Target, a KANL3/Tex30 alpha/beta hydrolase-like domain-containing protein from Bacillaceae: MHDFNEGKVARNDESTINYTWICGKEKNNSICIMLPGLGYTTQRPLFHYATSVCLNENVDVLQVNYNYLENDAFKKLKHHEQDQWIYEDVKSVVETVLKDTEYGTYFILSKSIGTIPMAYEWNQGNFIDVAHTYGIWLTPLIKDEIVCNALSKTVIPSLYVIGTDDPHYKEELIASINENSTITGLVIPNANHGLEVKGDIKTSINIVNDVMASIETFIRKYKG

Starting minibinder, the first baseline: FSAEDKALMSEFKRLLVLLGASADKAERKELRRQIRAVAAKMDQEAFLEAFAQHFTEQGGLDDSEIDEVYAQVRLVEDGDTDDD

The site on the target combines loops (Gly37 to Tyr40, Pro167, His168, His193), a largely helical stretch from Asp72 to Asp83, and charged residues such as Arg44, Asp144, Asp165 and Lys198. Every structure and binding effect described here is computed, not measured. All substitutions are in the binder.

In Leu48→Glu/Asp62→Thr/Ser64→Tyr/Glu68→Leu, the old Leu48 rests on target Phe74 and Lys75, Asp62 pairs with target Arg44, Ser64 grazes target Gly194 and Glu196, and Glu68 lies against target Pro167 and His193. Is predicted binding tighter, looser or the same? Much looser. The mutant has no reliable placement. A charge in a greasy spot and a lost salt bridge are both possible causes.

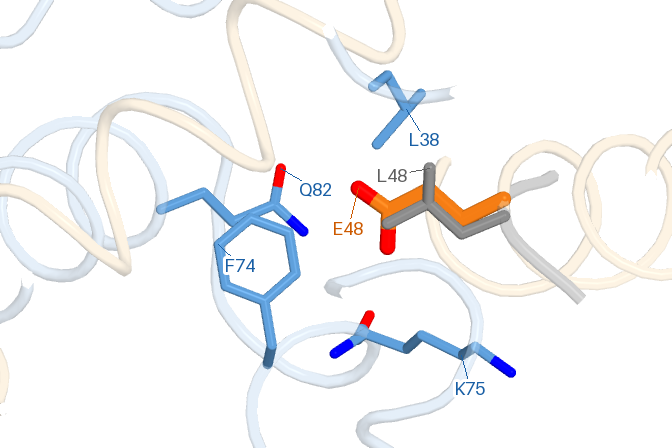
Leu48→Glu near target Leu38, Phe74, Lys75 and Gln82, with the old side chain gray, the new one orange and target residues blue. Each close-up shows one of several predicted models, with close polar atoms joined by dashes; the text follows the consensus of the predictions, so the two can differ.

Asp62→Ser/Glu68→Pro replaces the partners of target Arg44 and of target Pro167 and His193. Which way does predicted affinity move? Steeply downward, with no dependable pose. Serine cannot form a salt bridge and proline may distort helix 4, though neither is tested alone.

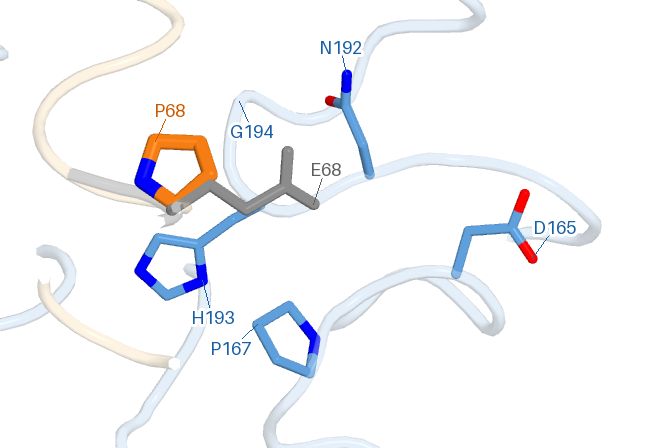
Glu68→Pro near target Pro167, Asn192 and His193.

Ser64→Arg lengthens a helix 4 residue that only brushes target Gly194 and Glu196. Would the binder be expected to bind better or worse? Worse. Arginine packs on target Tyr40 and pairs with target Glu196, while binder Ala23 loses target Lys198. The cause is unclear, but a new salt bridge does not guarantee a gain.

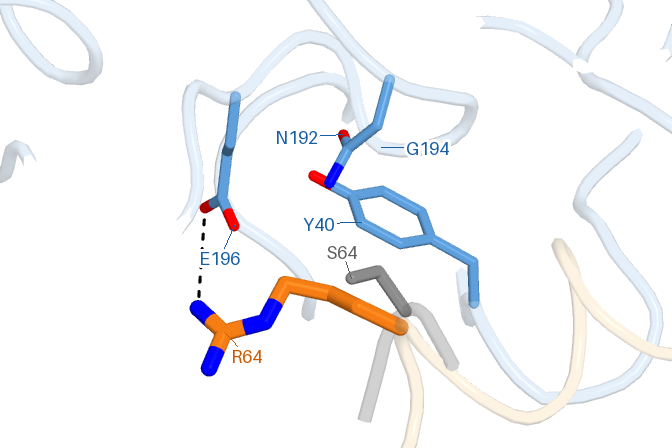
Ser64→Arg near target Tyr40, Gly194 and Glu196.

Leu48→Ile/Ser64→Gln/Asp67→Glu/Arg74→Leu revisits positions 48 and 64 and alters two well-connected residues. Asp67 hydrogen-bonds to the backbone of target Leu38, Gly39 and Tyr40, and Arg74 forms salt bridges with target Asp83 and Asp144. In what direction, if any, would predicted binding move? Far downward, and no convincing complex forms. Glutamate may be too long for the backbone site, and leucine cannot pair with acids, but the blame cannot be apportioned.

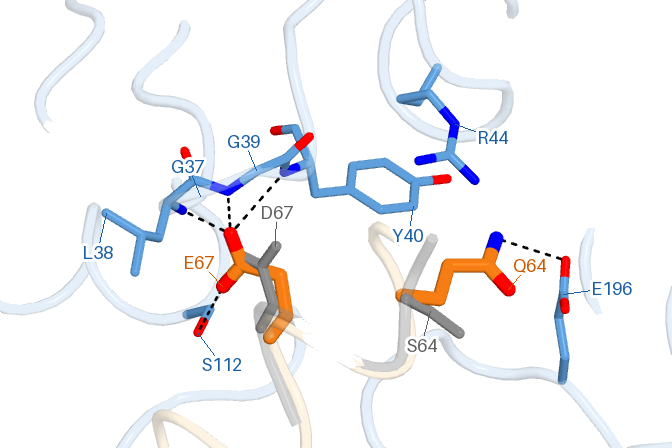
Asp67→Glu and Ser64→Gln near target Gly37 to Tyr40 and Glu196.

Leu48→Phe enlarges the helix 3 side chain lying on target Phe74 and Lys75. What is the verdict on predicted binding? Tighter, and this mutant becomes the baseline. The ring keeps both contacts and adds target Leu38 and Gln82, while binder Phe55 reaches target Leu69. The larger nonpolar surface probably fills this patch better.

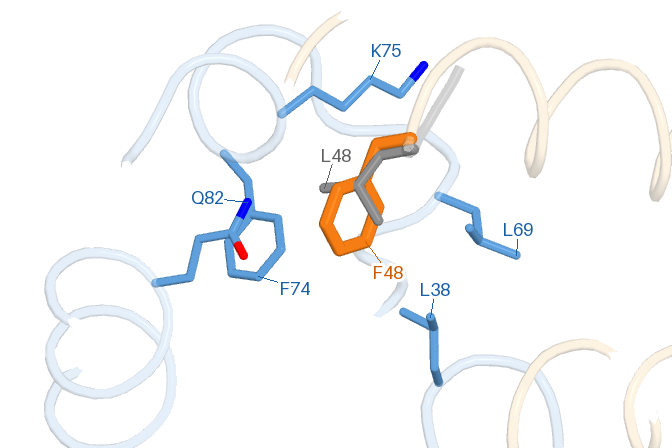
Leu48→Phe near target Leu38, Phe74, Lys75 and Gln82.

Gln58→Arg changes a loop residue with no lasting target contact. Which direction does computed affinity take? Downward. Arginine finds no partner either, and a backbone hydrogen bond between binder Glu45 and target Lys75 disappears. The local contacts do not explain the decline.

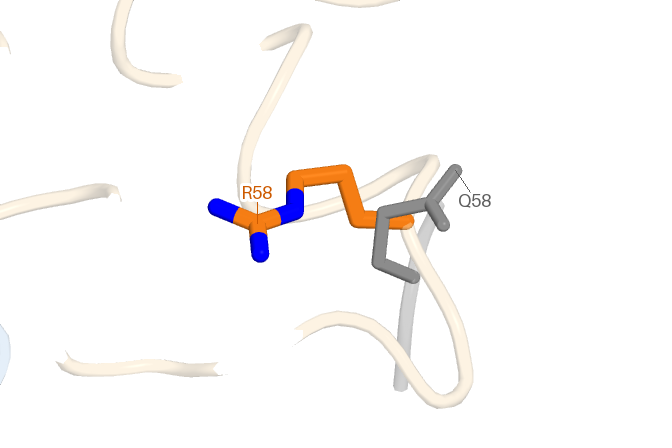
Gln58→Arg, with no target residue close enough to be drawn.

Gln44→Ser/Phe55→Leu shrinks two helix 3 residues, the first hydrogen-bonded to target Gln82 and the second packed on target Leu69. Is the binder predicted to bind better or worse? Neither, it should be similar, so the baseline stays. Serine keeps the Gln82 bond and adds one to the target's Lys75 backbone, while leucine only skims Leu69. A gain and a loss may cancel.

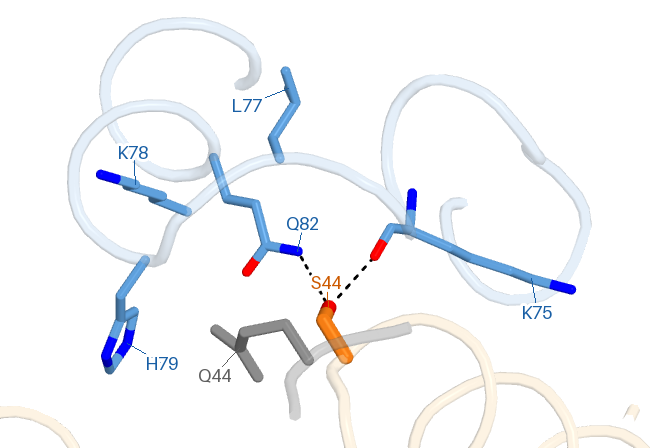
Gln44→Ser near target Lys75 and Gln82.

Phe48→Glu replaces the ring that contacts target Leu38, Phe74, Lys75 and Gln82. Where, if anywhere, would predicted binding go? Sharply downward, without a credible pose. This lone substitution suggests that the patch needs nonpolar packing and resists an acid, despite the nearby lysine.

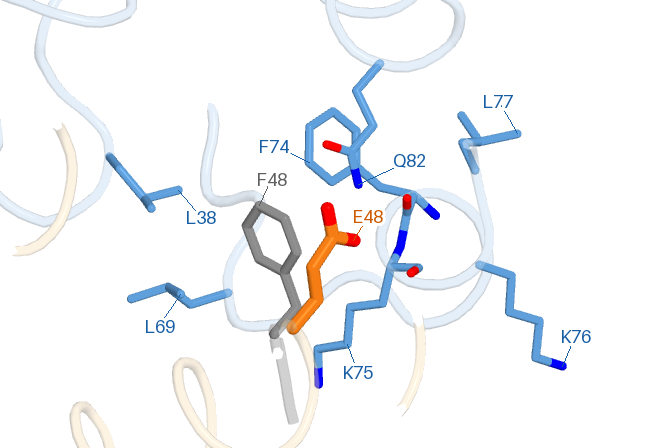
Phe48→Glu near target Leu38, Phe74, Lys75 and Gln82.

Asp67→Leu/Glu68→Trp/Arg74→Tyr/Asp84→Ala alters the helix 4 residues that meet the target's Leu38 loop, its Pro167 and His193, and its Asp83 and Asp144, plus a free tail residue. Is modelled binding tighter, looser or the same? Far looser, with no settled placement. Removing both the backbone-binding carboxylate and the salt-bridging arginine is a plausible cause, as is tryptophan's bulk.

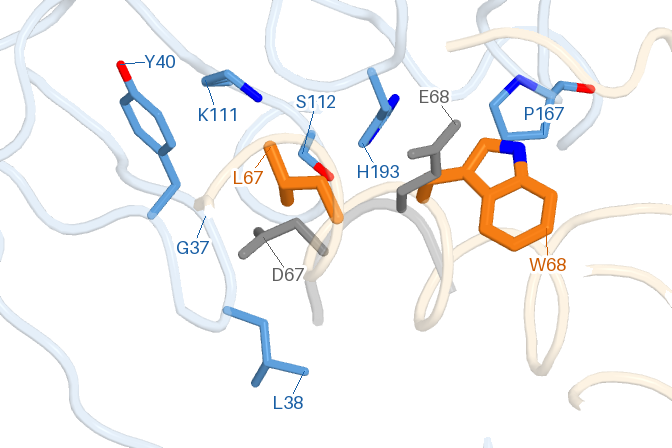
Asp67→Leu and Glu68→Trp near target Leu38, Tyr40, Pro167 and His193.

Arg28→Lys/Asp63→Glu preserves both charges. Arg28, in helix 2, sits against the like-charged target Lys198, and Asp63, in helix 4, touches target Gly39 and pairs with target Arg44. Which way does predicted affinity shift? Upward, and the pair joins the baseline. Lys28 forms a salt bridge with target Asp165, as binder Arg32 now does in place of Lys25, and Glu63 packs on target Leu69. Trading repulsion for attraction may help, though neither substitution is isolated.

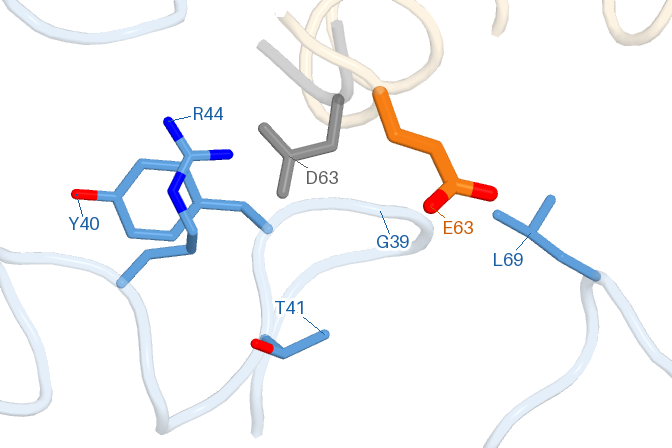
Asp63→Glu near target Gly39, Arg44 and Leu69.

In Gly20→Asn/Asp67→Ala/Ala71→Met/Asp83→Gly, the old Gly20 bonds through its backbone to target Lys198, Asp67 holds the target's Leu38 loop, Ala71 meets target His168 and His193, and binder Asp83 pairs with target Lys143. Should binding be better or worse in the model? Much worse, and the pose is unreliable. Alanine cannot supply aspartate's side-chain hydrogen bonds and methionine may crowd the histidines, but any of the four could contribute.

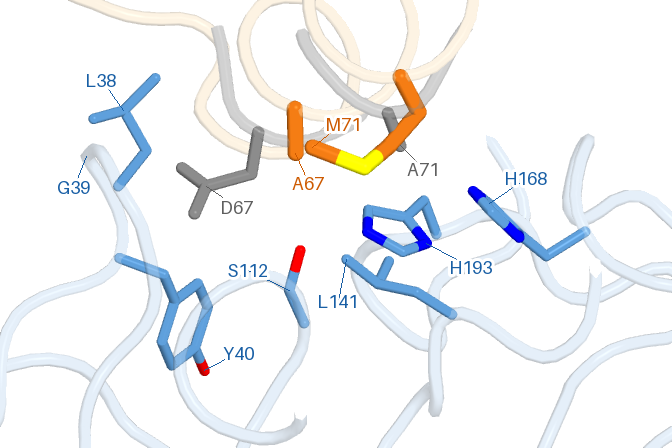
Asp67→Ala and Ala71→Met near target Leu38, Tyr40, His168 and His193.

Gln44→Asp/Phe48→Leu changes a residue now hydrogen-bonded to target His79 and Gln82, and the ring now on target Leu38, Leu69 and Lys75. In what direction, if any, would computed binding move? Far downward, with no trustworthy complex. Leucine was tolerated in the starting design, which casts suspicion on the new acid at 44, although losing the ring may also cost.

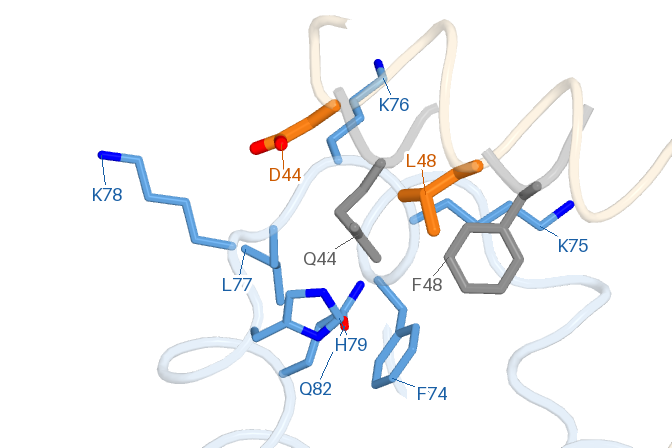
Gln44→Asp and Phe48→Leu near target Lys75, His79 and Gln82.

Ala21→Lys/Arg33→Lys/Asp43→Ser/Phe51→Lys replaces residues that are nearly idle at the interface: only Ala21 even grazes the target, at Lys198. Is predicted binding tighter, looser or unchanged? Much tighter, and all four enter the baseline. Lys51, in helix 3, hydrogen-bonds to target Gln82 and the backbone of target Leu77, and the Lys21 backbone bonds to target Lys198. Lys33 and Ser43 make no steady contact, while binder Glu49 gains a salt bridge with target Lys76. Lysine's reach and donor group plausibly suit position 51, but the credit belongs to the set.

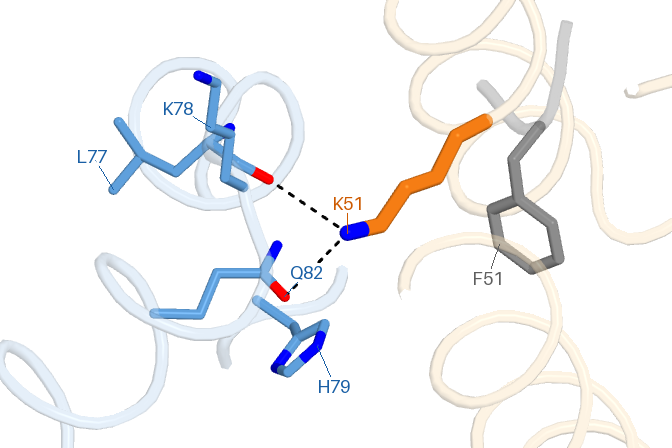
Phe51→Lys near target Leu77, Lys78, His79 and Gln82.

Lys51→Ile/Glu63→Asp removes the donor to target Leu77 and Gln82 and shortens an acid that currently touches target Gly39 and pairs with target Arg44. Which direction does predicted affinity go? Steeply downward. Asp63 retains the salt bridge, but Ile51 makes no stable contact, the binder shifts, and its residues 20, 21 and 23 release target Lys198. The lost lysine bonds are a likely factor, though the shorter acid may matter too.

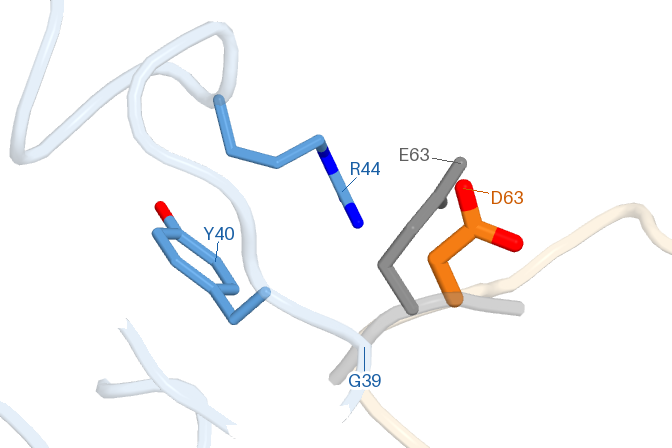
Glu63→Asp near target Gly39, Tyr40 and Arg44.

Lys51→Ser/Ala52→Tyr changes the same lysine and its small neighbor, which lies against target Lys75 and Lys76. Would the binder be expected to bind better or worse? Far worse. Neither new residue holds the target, and binder Phe48 loses target Lys78. Serine is probably too short to replace lysine, and tyrosine may not fit where alanine did.

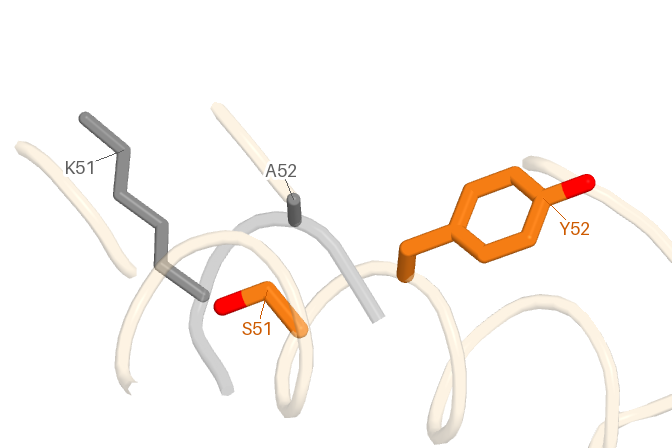
Lys51→Ser and Ala52→Tyr, with no target residue close enough to be drawn.

The best design combines Ala21→Lys/Arg28→Lys/Arg33→Lys/Asp43→Ser/Leu48→Phe/Phe51→Lys/Asp63→Glu and is predicted to bind far better than the start: FSAEDKALMSEFKRLLVLLGKSADKAEKKELRKQIRAVAAKMSQEAFFEAKAQHFTEQGGLDESEIDEVYAQVRLVEDGDTDDD

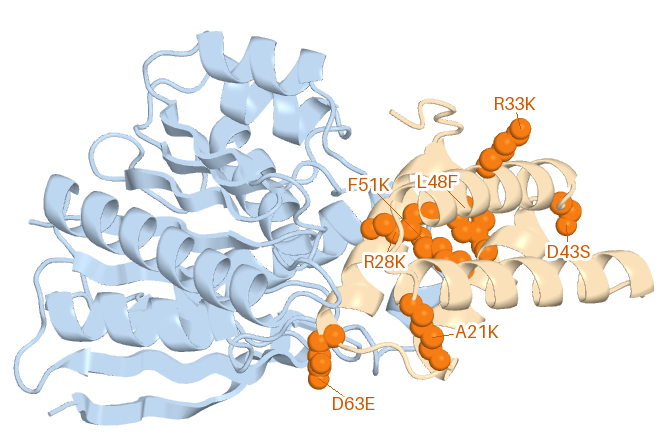
The final complex, with the target pale blue, the binder pale orange and the side chains that differ from the start as orange spheres.

For this target, the predictions favor a binder whose helix 4 carries a short acid at 67 for the target's Leu38 to Tyr40 backbone, arginine at 74 for target Asp83 and Asp144, glutamate at 68 against target Pro167 and His193, and a small residue at 71. They also favor acids near target Arg44, with glutamate at 63. These preferences rest on contacts and combined substitutions. On helix 3, the clearest preference is an aromatic ring at 48, which in the best design rests on target Leu77 and Lys78. A long donor at 51 for target Leu77 and Gln82, alanine at 52, and a helix 2 lysine at 28 facing target Asp165 also appear helpful. The predictions argue against an acid at 48 and arginine at 58 or 64, and less certainly against an acid at 44 or proline within helix 4.